Student: The target is holo-[acyl-carrier-protein] synthase from Bifidobacterium scardovii.

Target sequence: MMHGLGHDVVDLAAFASQLTEPGSRMRGLFSPRELRQAVARAAQKNDGEAVHLAAKWAGKEAVLKAWCEALSLAGYELPYTIDDFPWSQVEILDDSHGVPRVVLVSDAQRRFSESMVPLRRSGPASSPRFQWHLSLSHDGPVASAVAVLSSE

Starting binder: NDEIEELFRRLIQIAREDAARFLRRMNGEDGDGPDFGEDVDEDSPEFQRILAIFLKDAQDVLRQILSQ

The predicted pose of the binder on its target:
Amino acid sequence: MMHGLGHDVVDLAAFASQLTEPGSRMRGLFSPRELRQAVARAAQKNDGEAVHLAAKWAGKEAVLKAWCEALSLAGYELPYTIDDFPWSQVEILDDSHGVPRVVLVSDAQRRFSESMVPLRRSGPASSPRFQWHLSLSHDGPVASAVAVLSSE
Amino acid sequence: NDEIEELFRRLIQIAREDAARFLRRMNGEDGDGPDFGEDVDEDSPEFQRILAIFLKDAQDVLRQILSQ
């Protein structure tokens, strides 16, 4: 069952410029694990970390949009405002095969689990696992992400 | 099935809107044209690049879902 979907596209040049501005707080949007992966990918691909962070950022935006849609269709609101959304707790991390995955941690994990309770069918036997599906790409001037929240 | 087709159709519509919004931002330089959202050239290589990347991502997500 599909609960929500999201897409985002990021201007790589603008993202890179904003990331390097004096006083930028954009690195705080990412967890230490995400920052380490971006550095590692940059070294592996012989490019800059900015493109890898931009792809993760597109992923986070897509996840937020999918989460918001799932709640909205069920008649609920996101348990955050846009200004207090914990971006670094919505991690976009490559697994051991290089496949990007959504990992919610800390407060985001807790509130996600709580927000999903009303979307479950009644009864314990009808409590399906919620799953994230994610794809990231970048090509030329853009990074793109698609996220879908599903169950079963 | 109908749920998958609806998902794909919705994803395409969202990607077209996002691509148009993205290109309007990139073309924020003044050119003399009117400043309307519907003036984005959907035949442009830039628009088609964004749409192509999206279609690849959307297909990947659909494959993940269908392989469950």
């Amino acid at each position: 069952m599909m609960h929500g979907l999201g897409h985002d596209v990021v201007d790589l040049a603008a993202f890179a410029s904003q990331l390097t501005e004096p006083g930028s707080r954009m690195r705080g949007l990412f967890s230490p694990r995400e920052l380490r992966q971006a550095v590692a990918r940059a070294a592996q691909k012989n490019d800059g970390e900015a493109v890898h962070l931009a792809a993760k950022w597109a992923g986070k935006e897509a996840v937020l949009k999918a989460w918001c849609e799932a709640l909205s269709l069920a008649g609920y609101e996101l348990p955050y405002t846009i200004d207090d959304f914990p971006w670094s707790q919505v991690e976009i991390l490559d697994d051991s095969h290089g496949v990007p995955r959504v990992v919610l941690v800390s407060d985001a994990q807790r509130r996600f689990s709580e927000s999903m309770v009303p979307l479950r069918r009644s009864g314990p036997a009808s409590s399906p696992r919620f799953q994230w599906h994610l794809s990231l790409s970048h090509d030329g001037p853009v990074a793109s992400a698609v996220a879908v929240l599903s169950s079963e | 099935n109908d749920e998958i087709e609806e998902l794909f159709r919705r994803l395409i519509q969202i990607a077209r809107e996002d691509a148009a919004r993205f290109l309007r931002r990139m073309n924020g330089e003044d050119g003399d044209g009117p400043d309307f959202g519907e003036d984005v050239d959907e035949d442009s290589p830039e628009f088609q690049r964004i749409l192509a990347i999206f279609l690849k991502d959307a297909q990947d997500v659909l494959r993940q879902i269908l392989s469950q």

Tutor: All structures here are modeled, so every effect on binding is a prediction, not a measurement.

Student: What does Glu3→Arg/Ile4→Met do to the binder?

Tutor: It is predicted to weaken binding, so the starting design remains our reference. Glu3 hydrogen-bonds to the backbone of target Met2, whereas arginine only grazes that residue. Position 4 has little contact either way, making the lost bond the likelier cause.

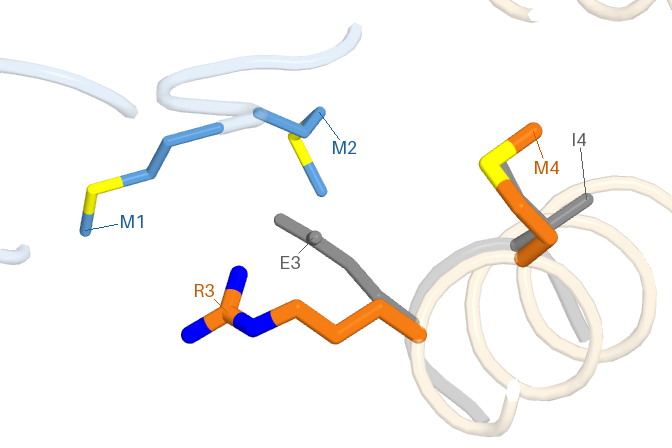
Glu3→Arg/Ile4→Met beside target Met1 and Met2, with old side chains gray, new ones orange and target residues blue. Dashes in these pictures mark polar contacts in a single prediction; the discussion ignores those that don't recur across predictions.

Student: And Leu7→Lys/Ile65→Leu?

Tutor: Predicted binding is sharply reduced. Both original residues rest against target Met2 and Val148, and Leu7 also meets target Leu5. A charge probably suits this greasy patch poorly, but the new design cannot be placed reliably.

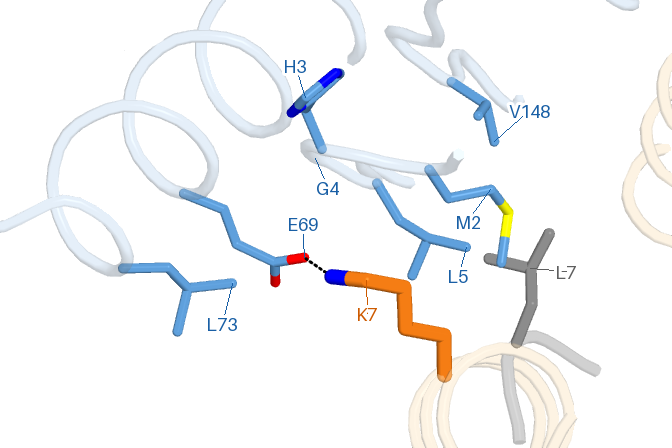
Leu7→Lys near target Met2, Leu5 and Val148.

Student: What about Asp57→Phe/Val61→Tyr?

Tutor: The pair is predicted to destabilize the complex severely. Asp57 hydrogen-bonds to target Ser135, Ser137 and Ser144, while Val61 nestles against the target's strands. Two aromatic rings may be too bulky here, though there is no dependable pose to confirm it.

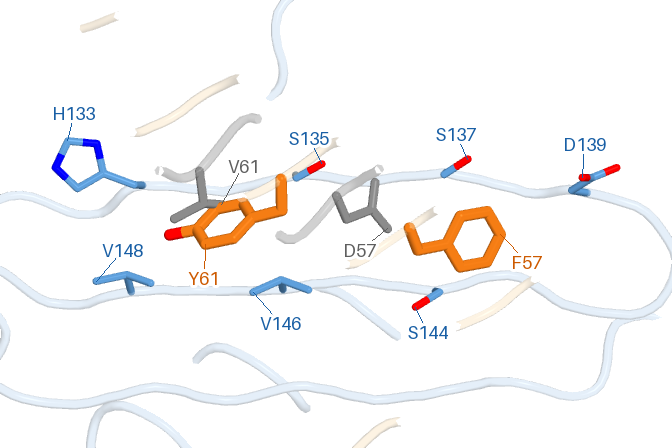
Asp57→Phe/Val61→Tyr near target Ser135, Ser137 and Val146.

Student: Phe54→Met alone?

Tutor: Predicted binding is essentially unchanged. This second-helix position keeps target His7 and exchanges target Val146 for Val9, suggesting that a flexible hydrophobic chain can replace the ring. The reference keeps Phe54.

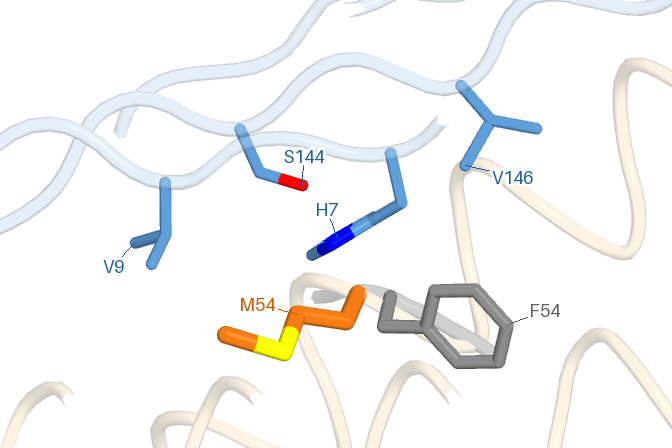
Phe54→Met with target His7, Val9 and Val146.

Student: How does Glu3→Trp/Asp18→Trp/Arg49→Ile fare?

Tutor: It is predicted to be damaging. Trp18 preserves the hydrogen bond to target His7, but position 3 loses its backbone bond and position 49 its salt bridge to target Asp139. The added bulk apparently fails to compensate.

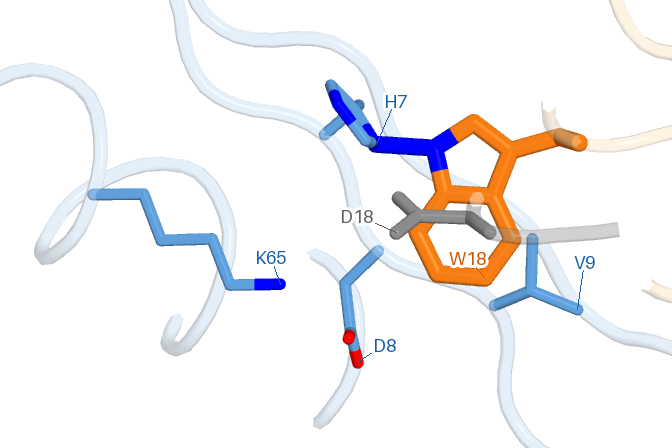
Asp18→Trp beside target His7 and Val9.

Student: And Glu3→Arg/Phe22→Met/Asp57→Glu/Ala58→Leu?

Tutor: These are predicted to be tolerated, without displacing the reference. Glu57 bonds to target Ser137 and Ser144, Met22 adds target Val10, and Leu58 makes little contact. Gains may offset the bond lost at position 3.

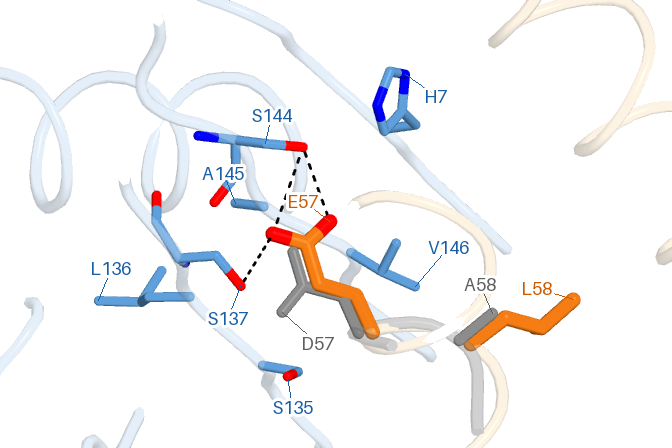
Asp57→Glu/Ala58→Leu near target Ser137, Ser144 and Val146.

Student: What of Leu11→Ala/Phe22→Tyr/Met26→Gln?

Tutor: Predicted binding is improved, and this becomes the reference. On the first helix, Tyr22 keeps the ring's contacts with target Val9 and Val142 and adds a hydrogen bond to target Asp11. That is a plausible cause, though not isolated, since Ala11 gives up target Val146 and Gln26 stays peripheral.

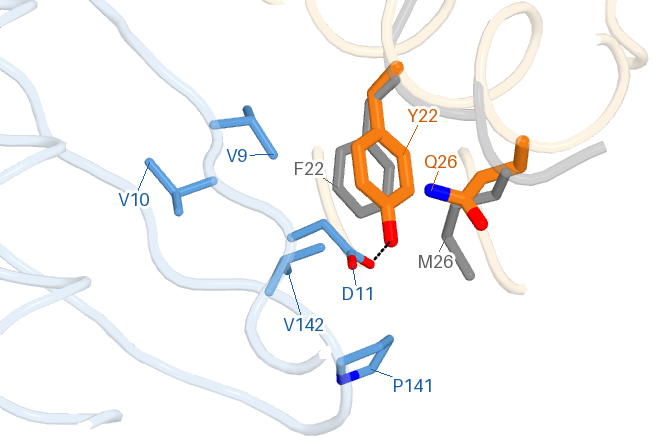
Phe22→Tyr/Met26→Gln near target Val9, Asp11 and Val142.

Student: Asp57→Ile by itself?

Tutor: It is predicted to strengthen binding and is carried forward. Isoleucine forfeits the hydrogen bonds to the target's serines but lies against them and neighboring Leu136, Ala145 and Val146. Burying aspartate's charge probably costs more than those bonds repay.

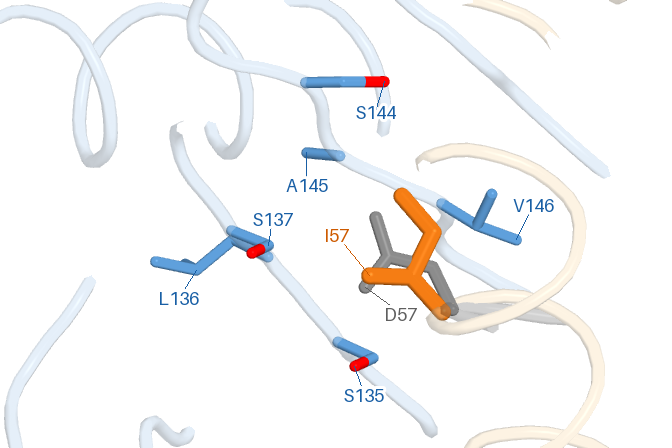
Asp57→Ile against target Ser135, Ser137, Ser144 and Val146.

Student: What happens with Glu3→Gly/Ile53→Arg?

Tutor: Predicted binding is greatly reduced, even though Arg53 forms a salt bridge with target Asp139. Gly3 loses hold of target Met1 and Met2 and may loosen its helix. Either change could be responsible.

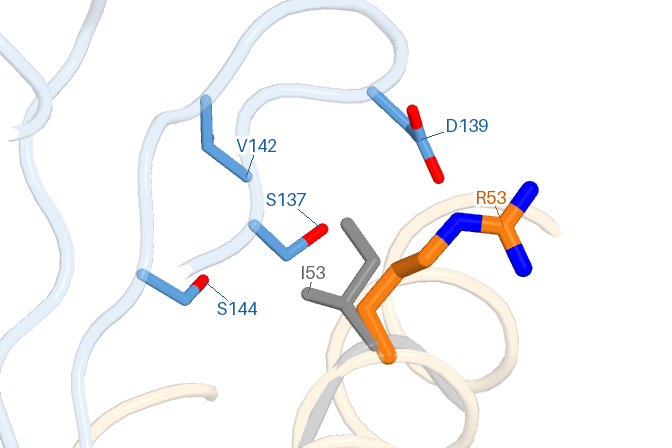
Ile53→Arg beside target Asp139.

Student: And Leu7→Ile/Arg10→Lys/Ala58→Met/Val61→Ser?

Tutor: This design is predicted to be very damaging. Lys10 keeps the salt bridge to target Glu69 and Met58 gains contacts, but Ile7 loses target Leu5 and Val148, and Ser61 loses target His133, Leu134 and Val148. Poorer hydrophobic packing at positions 7 and 61 may dominate.

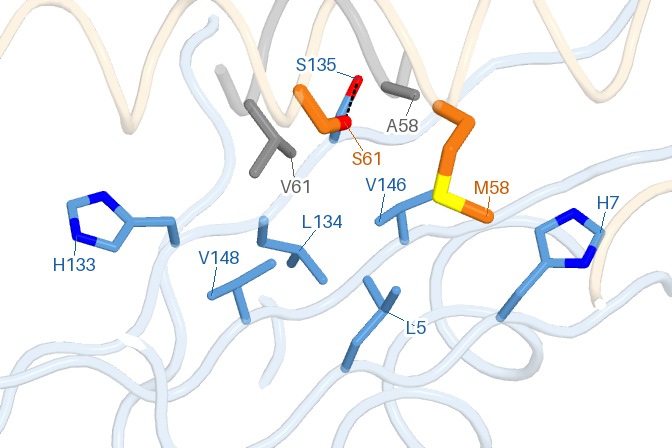
Val61→Ser/Ala58→Met near target Ser135, Val146 and Val148.

Student: How about Glu3→Gln/Ala11→Glu?

Tutor: The pair is predicted to stabilize the complex and joins the reference. Gln3 bonds to the backbone of target Met2 and Glu11 touches target Leu5, as their predecessors do. The benefit may be indirect, because binder Arg10 and Ile14 regain contact with that leucine.

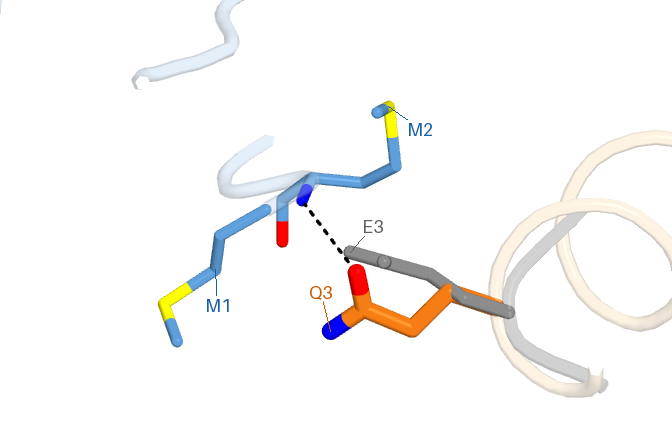
Glu3→Gln beside target Met1 and Met2.

Student: Ala15→Val/Gly37→Phe/Ile50→Leu/Ile53→Phe?

Tutor: Together they are predicted to be advantageous, and all are kept. Phe53 extends beyond target Asp139 and Val142 to Ser137, His138 and Ser144, while Val15 reaches target His7. Leu50 makes scant contact and loop residue Phe37 nothing lasting, so the wider coverage from positions 53 and 15 is the likelier explanation.

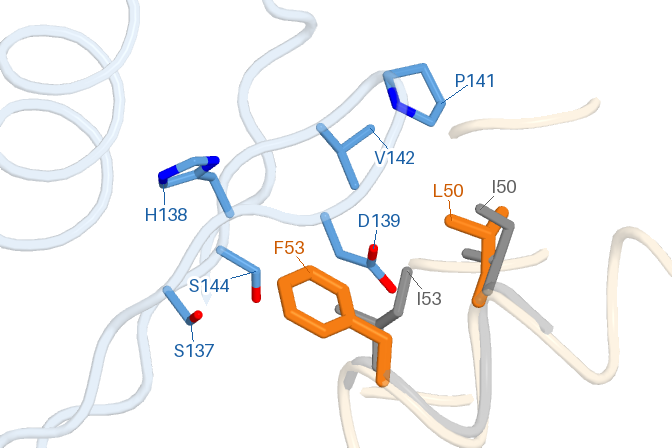
Ile53→Phe/Ile50→Leu near target His138, Asp139 and Val142.

Student: What does Gln3→Glu/Ile14→Leu do?

Tutor: It leaves predicted binding about the same, and the reference stands. Glu3 restores the backbone bond to target Met2, which Gln3 lacks in the current reference, and Leu14 adds target Gly6, with no evident net benefit.

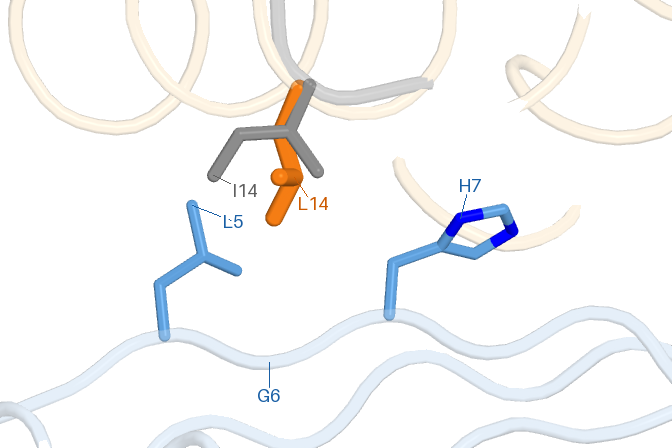
Ile14→Leu along target Leu5, Gly6 and His7.

Student: And Val15→Thr/Phe53→Ile/Ile57→Leu/Val61→Asn?

Tutor: They are predicted to weaken binding greatly. The binder shifts, Thr15 and Ile53 hardly reach the target, and Leu57 leaves target Val146. Asn61 bonds to the target's serines but loses its Val148 contact. New hydrogen bonds seem a poor substitute for the lost fit.

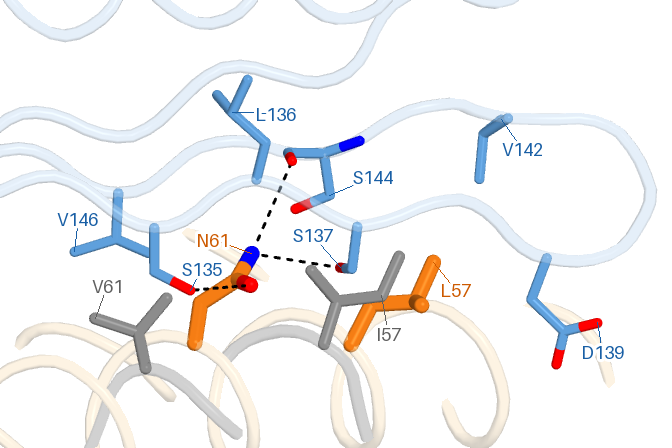
Val61→Asn/Ile57→Leu near target Ser135, Ser137 and Ser144, with the old binder overlaid on the new pose.

Student: What about Glu11→Tyr/Ile14→Leu/Tyr22→Phe/Phe54→Leu?

Tutor: Predicted binding is much reduced. Although Tyr11 gains contacts, Phe22 cannot hydrogen-bond to target Asp11, Leu14 loses target His7, and positions 53 and 54 lose target Ser144. This fits a role for Tyr22's hydroxyl without proving it.

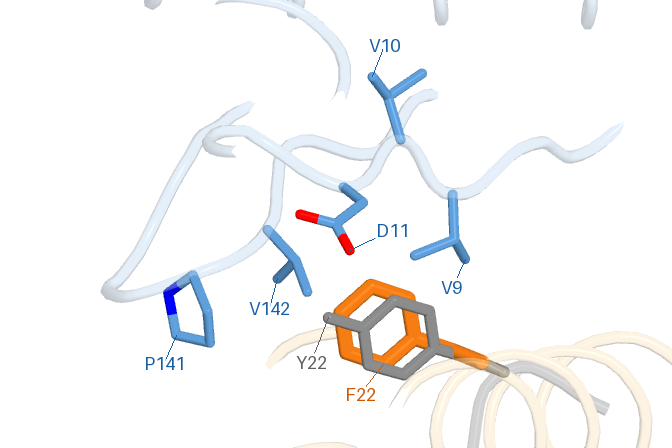
Tyr22→Phe near target Val9, Asp11 and Val142.

Student: Gln13→Glu/Glu38→Ala?

Tutor: Predicted binding is effectively unchanged, and neither is kept. These positions have no persistent contact with the target before or after, which probably explains it.

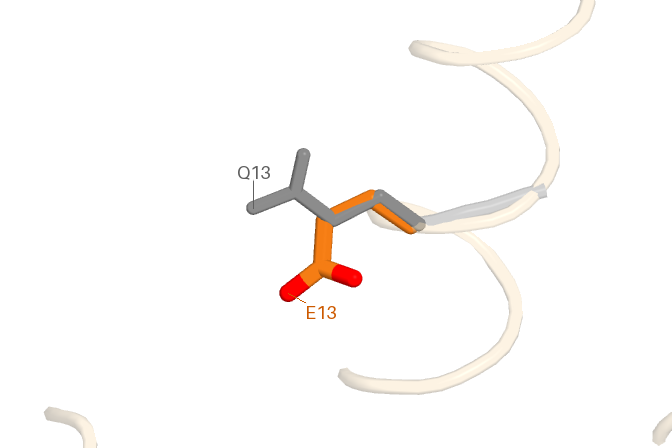
Gln13→Glu, with no target residue close enough to draw.

Student: How does Gln3→Glu/Phe54→Met/Leu66→Ala compare?

Tutor: It is predicted to be tolerated, and the reference stays. Glu3 recovers its backbone bond, Met54 holds target His7 and Val9 while losing Ser144, and position 66 remains outside the interface.

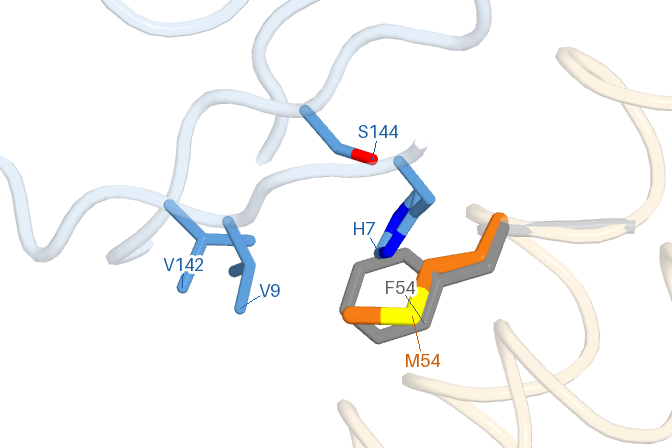
Phe54→Met near target His7, Val9 and Ser144.

Student: And Gln3→Glu/Ile14→Leu/Phe54→Met?

Tutor: Predicted binding is again about level, so these are not adopted. Glu3 bonds to target Met2 and Leu14 adds target Gly6, while Met54 drops target Ser144. These differences may be minor or may cancel.

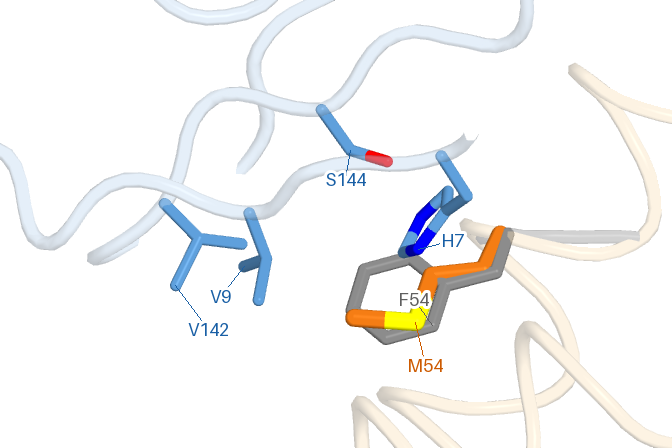
Phe54→Met with target His7, Val9, Val142 and Ser144.

Student: Which design is best overall?

Tutor: The current reference, whose predicted binding is greatly improved over the start. It carries Glu3→Gln/Leu11→Glu/Ala15→Val/Phe22→Tyr/Met26→Gln/Gly37→Phe/Ile50→Leu/Ile53→Phe/Asp57→Ile.

Its sequence: NDQIEELFRREIQIVREDAARYLRRQNGEDGDGPDFFEDVDEDSPEFQRLLAFFLKIAQDVLRQILSQ

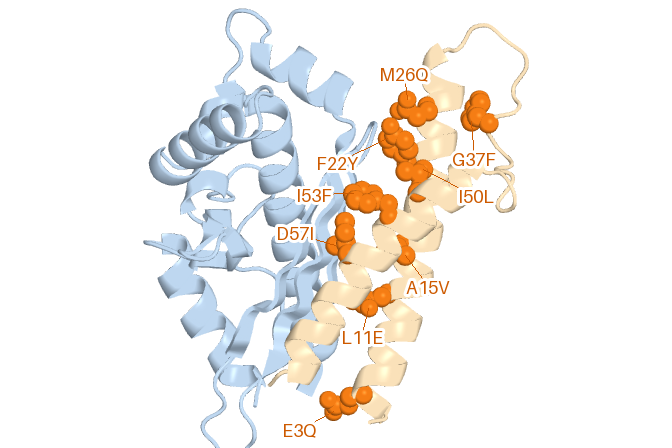
The final complex, with the target pale blue, the binder pale orange and side chains that differ from the start as orange spheres.

Student: So what does this target want from a binder?

Tutor: The predictions favor two helices laying well-fitted hydrophobic side chains across the target's strands. The clearest evidence is for isoleucine over aspartate at position 57, even though it faces serines. Combined changes support Leu7 and Val61, alongside Ile65, around target Val148, an aromatic Phe53 near target His138, and Tyr22 offering a hydroxyl to target Asp11.

Binder Ile14, Val15 and Asp18 surround target His7, Arg10 pairs with target Glu69, and position 54 accepts phenylalanine or methionine. Position 3 does well with glutamine or glutamate.

The predictions disfavor designs with a charge at position 7, aromatic rings at both 57 and 61, or a small polar residue at 61, although each comes with other changes. Avoid giving up close packing merely to gain a hydrogen bond.